# Side-chain swaps in a nanobody designed against an archaeal small heat shock protein

The target was a small heat shock protein (SHSP) domain-containing protein from Candidatus Marsarchaeota. The site combined a largely hydrophobic, helical N-terminal region with strands and a loop in which basic and nonpolar side chains lay close together.

Target sequence: MLSAFMREAGEYSRAFYEVVLPPIDIYELGGQLVVEMDLAGFAKDNISIKATAHTLSVTAKREEKTDEVDGVYLRQRPSRIHRVIRLPVDVDETVEPTAKYENGVLTVKLTMKGAKRVRIE

Starting nanobody (VHH) sequence: QVQLVETGGGLVQPGGSLRLSCTASGFTDNVGNMYWVRQAPGKGLEWLSEIDEVEGITSYADSVKGRFTISRDNAKNTLYLQMNSLQPDDTAVYFCAKDYIDYDSGAPSTLYWGQGTQVTVSS

A model of the two together, with the target as the first chain:
Amino acid sequence: MLSAFMREAGEYSRAFYEVVLPPIDIYELGGQLVVEMDLAGFAKDNISIKATAHTLSVTAKREEKTDEVDGVYLRQRPSRIHRVIRLPVDVDETVEPTAKYENGVLTVKLTMKGAKRVRIE
Amino acid sequence: QVQLVETGGGLVQPGGSLRLSCTASGFTDNVGNMYWVRQAPGKGLEWLSEIDEVEGITSYADSVKGRFTISRDNAKNTLYLQMNSLQPDDTAVYFCAKDYIDYDSGAPSTLYWGQGTQVTVSS
């Protein structure tokens, strides 16, 4: 049921692409949680990132060329992206996240909340 | 077992109002975006509105801005769409959807859909 629904929608509607969220990868490296997001076509200054201990919010906007063009045959690229991601582990809110935007990929690094376990020997 | 269930559809006269509800169950938290999307007979999907479940930021498609209002009741885990000034062109199946990552799944999915509720606007 839903598969047929998604198939019918995904080929022809811009609205589908505004609902289809940017692909992400989430992984740990060296005590950091790393989130990578495909976000091509947005100016760095128009990307907003907010983080809590449990969430990461990414918003991006771009202007479309509407008044400058003589006509439009197809528009599928989203002009607005907003995604709120629940993080798989808690991060330390007292350490400011870092972010890099390169080659259309947004990379956010967050410091994982440190917990030390006492070893039983 | 995550589930989204839409209710509140029905037959309404032009100019009338309806409030749709979408009850979410089985999700471990209220993080992520929720959406309203519709599909008119023989047409593709149309995104209508979204709400950020964390900050409560809302967005609307131009076709419904000013007529439709998205809202959420966190205590009831329910998403609402208030639809005013309905016209025959608003006749469609209305779906809610939720962005949710299940990290415990071997093949996690990120977008979950309800089954839809029919809204018919006719004299």
């Amino acid at each position: 049921m839903l598969s047929a629904f998604m198939r019918e929608a995904g080929e022809y509607s811009r609205a589908f692409y505004e609902v289809v969220l940017p692909p992400i990868d989430i992984y740990e490296l060296g005590g950091q949680l790393v989130v990578e997001m495909d976000l091509a076509g947005f100016a760095k200054d128009n990307i907003s990132i907010k983080a809590t201990a449990h969430t990461l919010s990414v918003t991006a906007k771009r202007e479309e060329k509407t008044d400058e063009v003589d006509g439009v045959y197809l528009r599928q690229r989203p002009s607005r992206i907003h995604r709120v991601i629940r993080l798989p582990v808690d991060v330390d809110e007292t350490v400011e996240p870092t972010a890099k935007y390169e080659n259309g990929v947004l990379t956010v690094k967050l410091t994982m909340k440190g917990a030390k376990r006492v070893r039983i020997e | 077992q995550v589930q989204l269930v839409e209710t509140g559809g029905g037959l309404v006269q032009p100019g009338g109002s309806l409030r749709l509800s979408c009850t979410a169950s089985g999700f471990t938290d209220n993080v992520g975006n929720m959406y309203w999307v519709r599909q008119a007979p023989g047409k593709g999907l149309e995104w209508l509105s979204e709400i950020d479940e964390v900050e409560g930021i809302t967005s609307y498609a131009d076709s419904v801005k000013g007529r439709f209002t998205i809202s959420r009741d966190n205590a009831k885990n329910t998403l609402y769409l208030q639809m005013n000034s309905l016209q025959p062109d608003d006749t469609a199946v209305y779906f809610c959807a939720k962005d949710y990552i299940d990290y415990d799944s071997g093949a996690p999915s990120t977008l979950y859909w309800g089954q839809g509720t029919q809204v018919t606007v006719s004299s």

Residues were numbered sequentially along each chain, not by an antibody scheme. All structures and changes in binding were computed, and none was measured.

In the starting model, the binder's complementarity-determining regions (CDRs) lay mainly against the target's strands, while its framework met the N-terminal region. Each candidate added a script-chosen swap to the baseline, the best design at that point.

## V31I

Candidate V31I was predicted to behave as a binder equivalent to the baseline. In CDR1, both valine and isoleucine rested against target Thr55 and Arg86, suggesting that the extra carbon fitted but added little. Binder Val54 lost its contact with target Val84, and the swap was not kept.

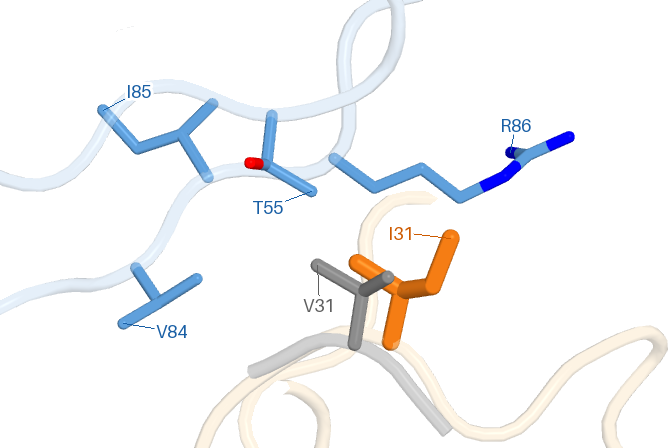
The V31I swap, with the old side chain in gray, the new one in orange, and target Thr55, Val84, Ile85 and Arg86 in blue. In every panel, a dashed line is a polar contact in that particular model; the discussion ignores those that don't recur across predictions.

## Y103M

The computed binding call for Y103M was a loss. In CDR3, Tyr103 had lain against target Ile26, Arg86, Leu87 and Pro88 and hydrogen-bonded to the Arg86 backbone. Methionine kept only the Pro88 contact, probably because a flexible thioether could replace neither the broad ring nor its hydroxyl. Packing of binder Asp29 against target Arg86 and binder Val31 against target Thr55 also lapsed. Tyrosine stayed.

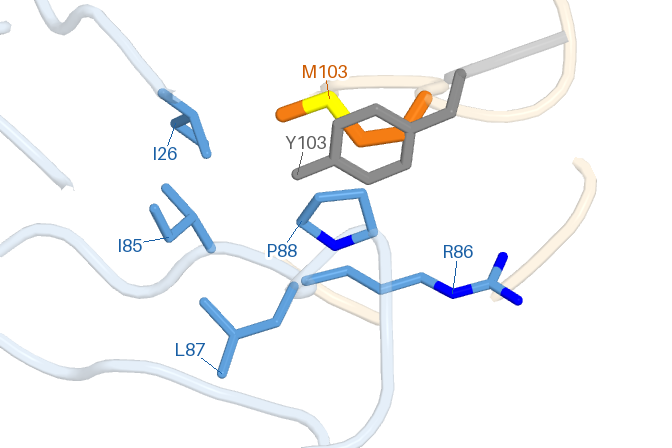
Y103M beside target Ile26, Arg86, Leu87 and Pro88.

## N33R

Predicted binding dropped with N33R. Arginine preserved the hydrogen bond from CDR1 Asn33 to the backbone of target His82 and added packing against that residue. In CDR2, however, Asp52 lost its hydrogen bond to target His82, Val54 its contact with target Val84, and Glu55 its salt bridge to target Lys50. The long, positive side chain may have disturbed this neighboring loop, and it was not adopted.

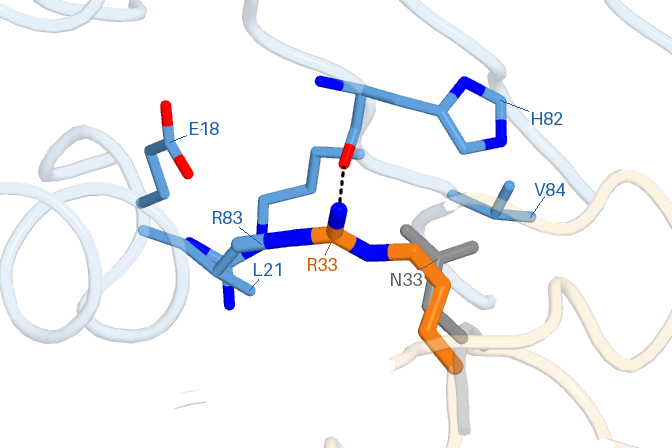
N33R with target Glu18, Leu21, His82, Arg83 and Val84.

## N33F

Candidate N33F was modelled as a compromised binder. Phenylalanine leaned on target His82 but could not supply asparagine's hydrogen bond to the backbone. As with arginine, binder Asp52 lost its bond to His82 and binder Val54 parted from target Val84, consistent with crowding by a large side chain. The baseline stood.

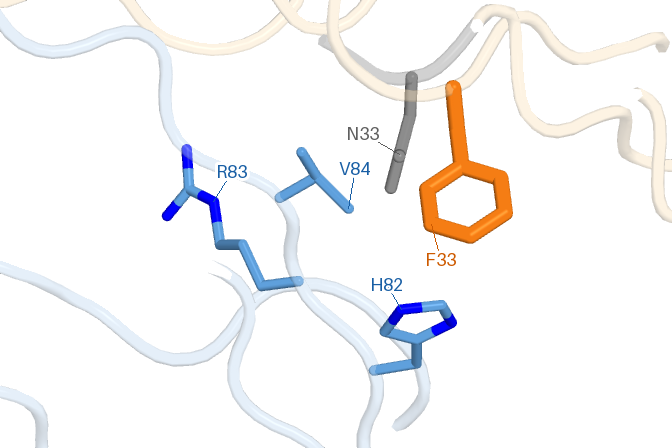
N33F next to target His82, Arg83 and Val84.

## Y103D

For Y103D, the prediction was a large loss of binding. The candidate could not be placed reliably on the target, so no new contacts could be assigned. A short, charged aspartate was presumably a poor substitute for the ring that had covered target Ile26, Leu87 and Pro88, even with the positive Arg86 nearby. The swap was discarded.

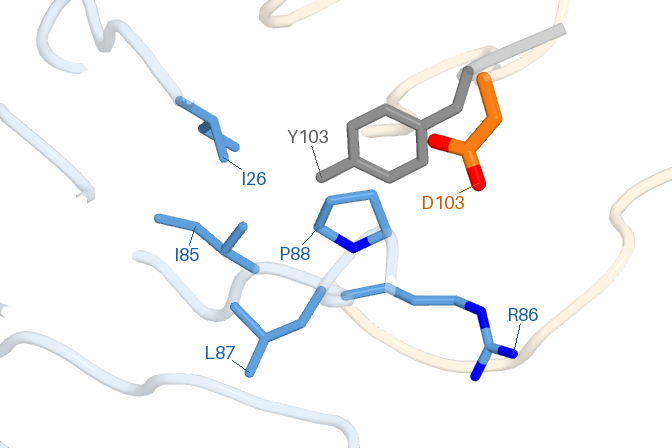
Y103D laid onto the baseline's pose, with target Ile26, Arg86, Leu87 and Pro88.

## Y103T

Expected binding fell steeply with Y103T, and the model settled on no dependable arrangement of the complex. Threonine retained a hydroxyl, but on a side chain probably too short to reproduce tyrosine's packing or its bond to the target Arg86 backbone. Tyr103 remained in the binder.

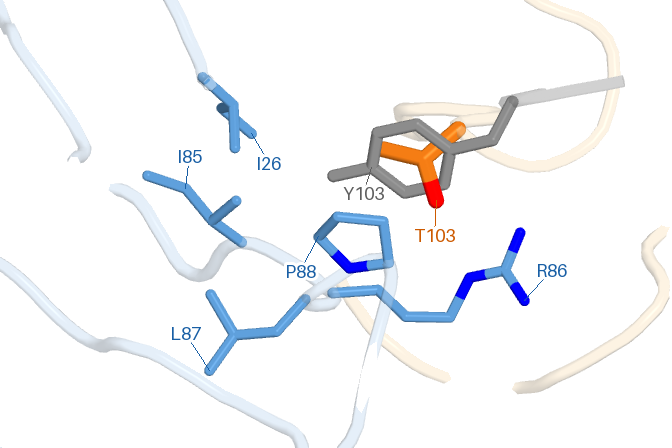
Y103T near target Ile26, Arg86, Leu87 and Pro88.

## T110S

Candidate T110S behaved much like the baseline in the prediction. Thr110 in CDR3 had only grazed target Arg83, and serine made similarly faint contact with target Tyr17 and Arg83. The missing methyl group apparently mattered little at this peripheral position, and the baseline was left as it was.

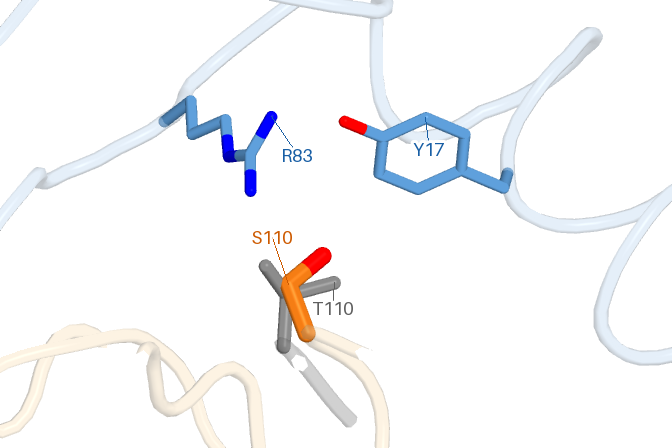
T110S with target Tyr17 and Arg83.

## Y103V

The computed call for Y103V was a large loss, with no trustworthy bound pose. Valine was nonpolar, but it lacked both the ring that had spanned target Ile26 and Pro88 and the hydroxyl for a hydrogen bond. Hydrophobic character alone therefore seemed insufficient here, and the swap was rejected.

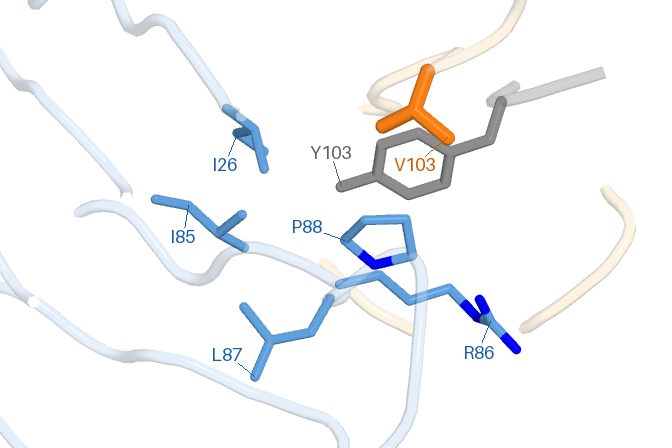
Y103V alongside target Ile26, Arg86, Leu87 and Pro88.

## Y35M

Modelled binding stayed level with Y35M. In CDR1, Tyr35 had brushed target Leu21 and His82, whereas methionine made no persistent target contact. This ring seemed to contribute little in the starting pose, but removing it brought no advantage, so it was retained.

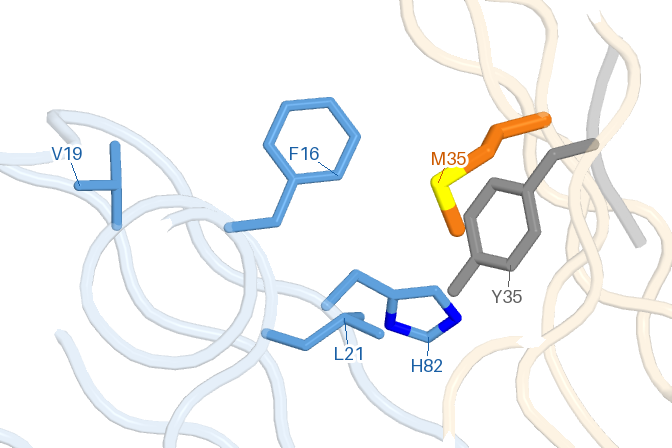
Y35M with target Phe16, Val19, Leu21 and His82.

## D29F

Candidate D29F was predicted to be a weaker binder. Asp29 in CDR1 had both packed against target Arg86 and formed a salt bridge with it. Phenylalanine preserved only the packing, and binder Phe95 lost contact with target Phe5. The missing charge pair was the likeliest cause, and aspartate was kept.

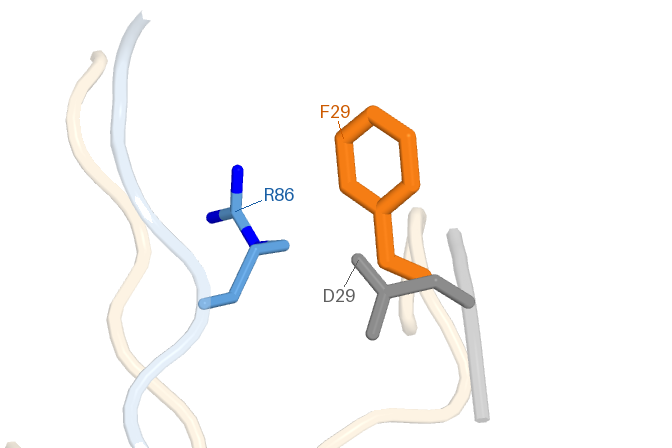
D29F beside target Arg86.

## D99E

The predicted result of D99E was a large loss. Asp99 in CDR3 had touched target Leu21 and formed a salt bridge with target Arg83, but the glutamate candidate yielded no credible placement. Because the charge was unchanged, the extra methylene group may have been too much for the available space. The swap was dropped.

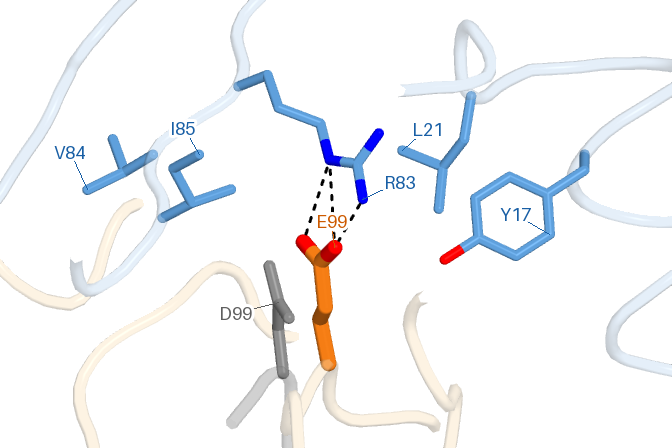
D99E among target Tyr17, Leu21, Arg83, Val84 and Ile85.

## D99N

Computed binding rose with D99N. Asparagine gave up the salt bridge to target Arg83 and the contact with Leu21, instead packing against Arg83 and hydrogen-bonding to the backbone of target Val19. Binder Asn33 gained packing against Arg83 and a bond to the target Val84 backbone, while binder Tyr35 came to rest on Val19.

Together with the glutamate result, this suggested that a short side chain mattered more here than a negative charge. The amide kept aspartate's size and, unlike a carboxylate, could donate a hydrogen bond. This candidate became the baseline.

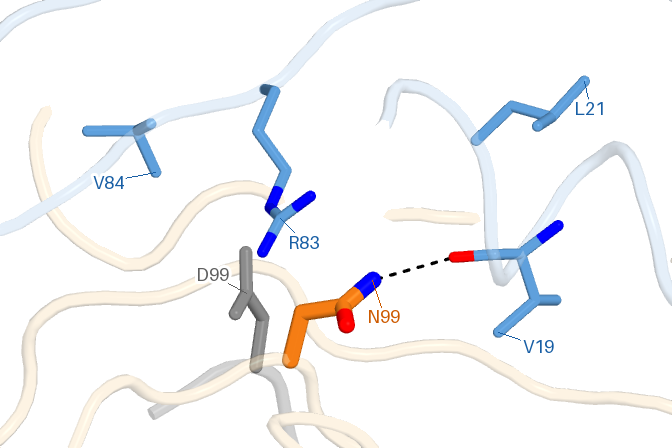
D99N with target Val19, Leu21, Arg83 and Val84.

## Y103R

Added to the D99N baseline, Y103R gave a severely compromised binder in the prediction. No reliable pose emerged to show what replaced tyrosine's contacts. A flexible cation was plausibly ill suited to a partly nonpolar patch bordered by target Arg86, and the swap was not carried forward.

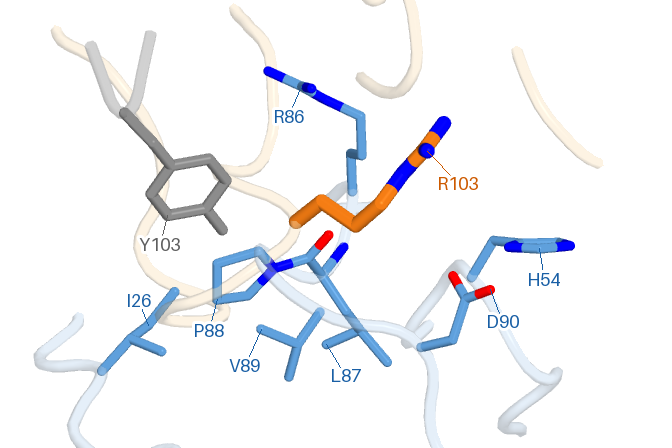
Y103R laid onto the baseline's pose, near target Ile26, Arg86, Pro88 and Asp90.

## L111V

The modelled binding call for L111V was a gain. In CDR3, Leu111 had contacted target Val19, whereas valine sat against the adjacent Val20. Framework Trp113 lost its contact with target Leu2. The shorter, branched side chain may have fitted the helix better, although the contacts alone did not explain the gain. L111V joined D99N in the baseline.

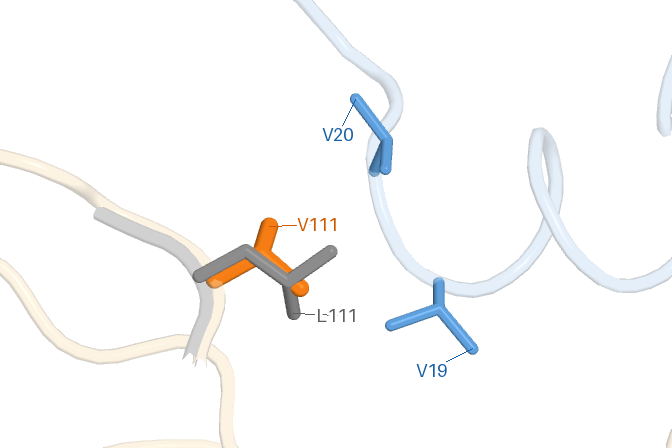
L111V against target Val19 and Val20.

## N33L

Predicted binding held steady with N33L. Binder Asn33 had bonded to the backbones of target His82 and Val84 and lain against Arg83, while leucine simply packed against His82 and Val84. Binder Glu50 gained a hydrogen bond to His82 as binder Asp52 lost its own. Binder Leu45 and Val111 picked up target Phe16 and Val19, respectively, and binder Trp47 left target Ala15 and Glu18.

The new contacts apparently offset the lost ones. Leucine may have been easier to accommodate than the larger arginine and phenylalanine, though those were tested on an earlier baseline. Asparagine stayed.

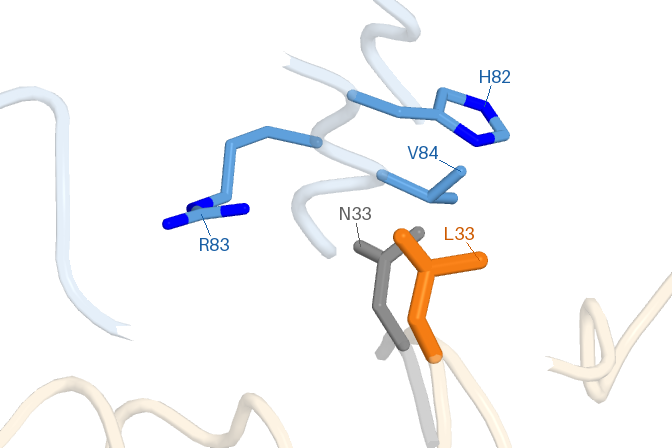
N33L beside target His82, Arg83 and Val84.

## Y103R with D99N and L111V

On this baseline, Y103R again behaved as a much poorer binder in the model, this time in a shifted pose. Arginine touched target Pro88 and formed a salt bridge with target Asp90, but it sat close to the like-charged Arg86 and lacked tyrosine's backbone bond and wider packing. Binder Asn33, Leu45 and Asp52 also lost their packing against target Arg83, Gly10 and His82, respectively. The new salt bridge evidently did not compensate, and the swap was rejected.

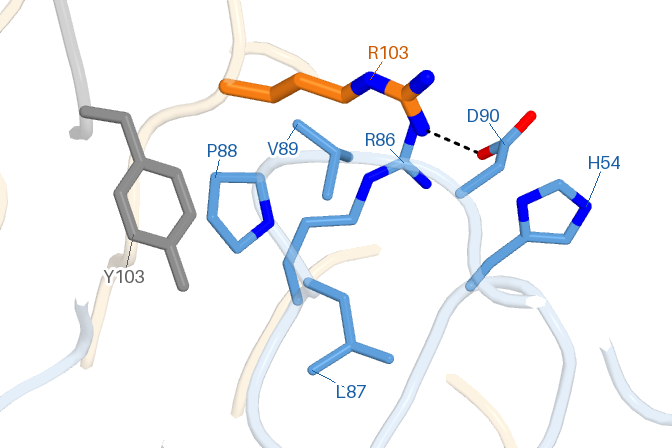
Y103R with the previous binder laid onto the new pose, showing target Arg86, Leu87, Pro88 and Asp90.

## The D99N and L111V design

The best design carried D99N and L111V. It was predicted to bind far better than the starting nanobody, with moderate confidence in the modelled interface.

Final sequence: QVQLVETGGGLVQPGGSLRLSCTASGFTDNVGNMYWVRQAPGKGLEWLSEIDEVEGITSYADSVKGRFTISRDNAKNTLYLQMNSLQPDDTAVYFCAKNYIDYDSGAPSTVYWGQGTQVTVSS

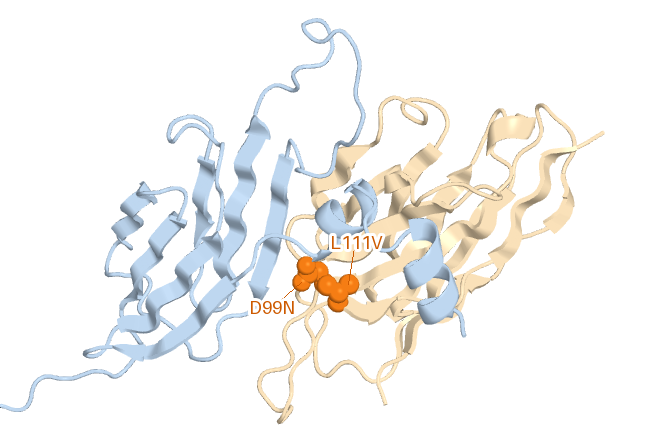
The whole final complex, with the target in pale blue, the binder in pale orange, and the D99N and L111V side chains as orange spheres.

## What the predictions favored

In CDR3, the predictions favored tyrosine at binder position 103, with its ring against target Ile26 and the Arg86 to Pro88 stretch and a hydrogen bond to the Arg86 backbone. They preferred a short, neutral amide at 99, between target Val19 and Arg83, and a compact nonpolar residue at 111, against target Val20.

In CDR1, they favored aspartate at 29, opposite target Arg86, and a modestly sized asparagine or leucine at 33. Binder positions 31, 35 and 110 tolerated the swaps tried on the starting design. The final model also held salt bridges from binder Glu50 and Glu55 to target Arg80 and Lys50, and framework Trp47, Phe95 and Trp113 covered the target's helical region, although none of these positions was varied.

The predictions argued against smaller, aliphatic or charged replacements for binder Tyr103, the longer acid at 99, very large residues at 33, and trading the salt bridge at 29 for aromatic packing.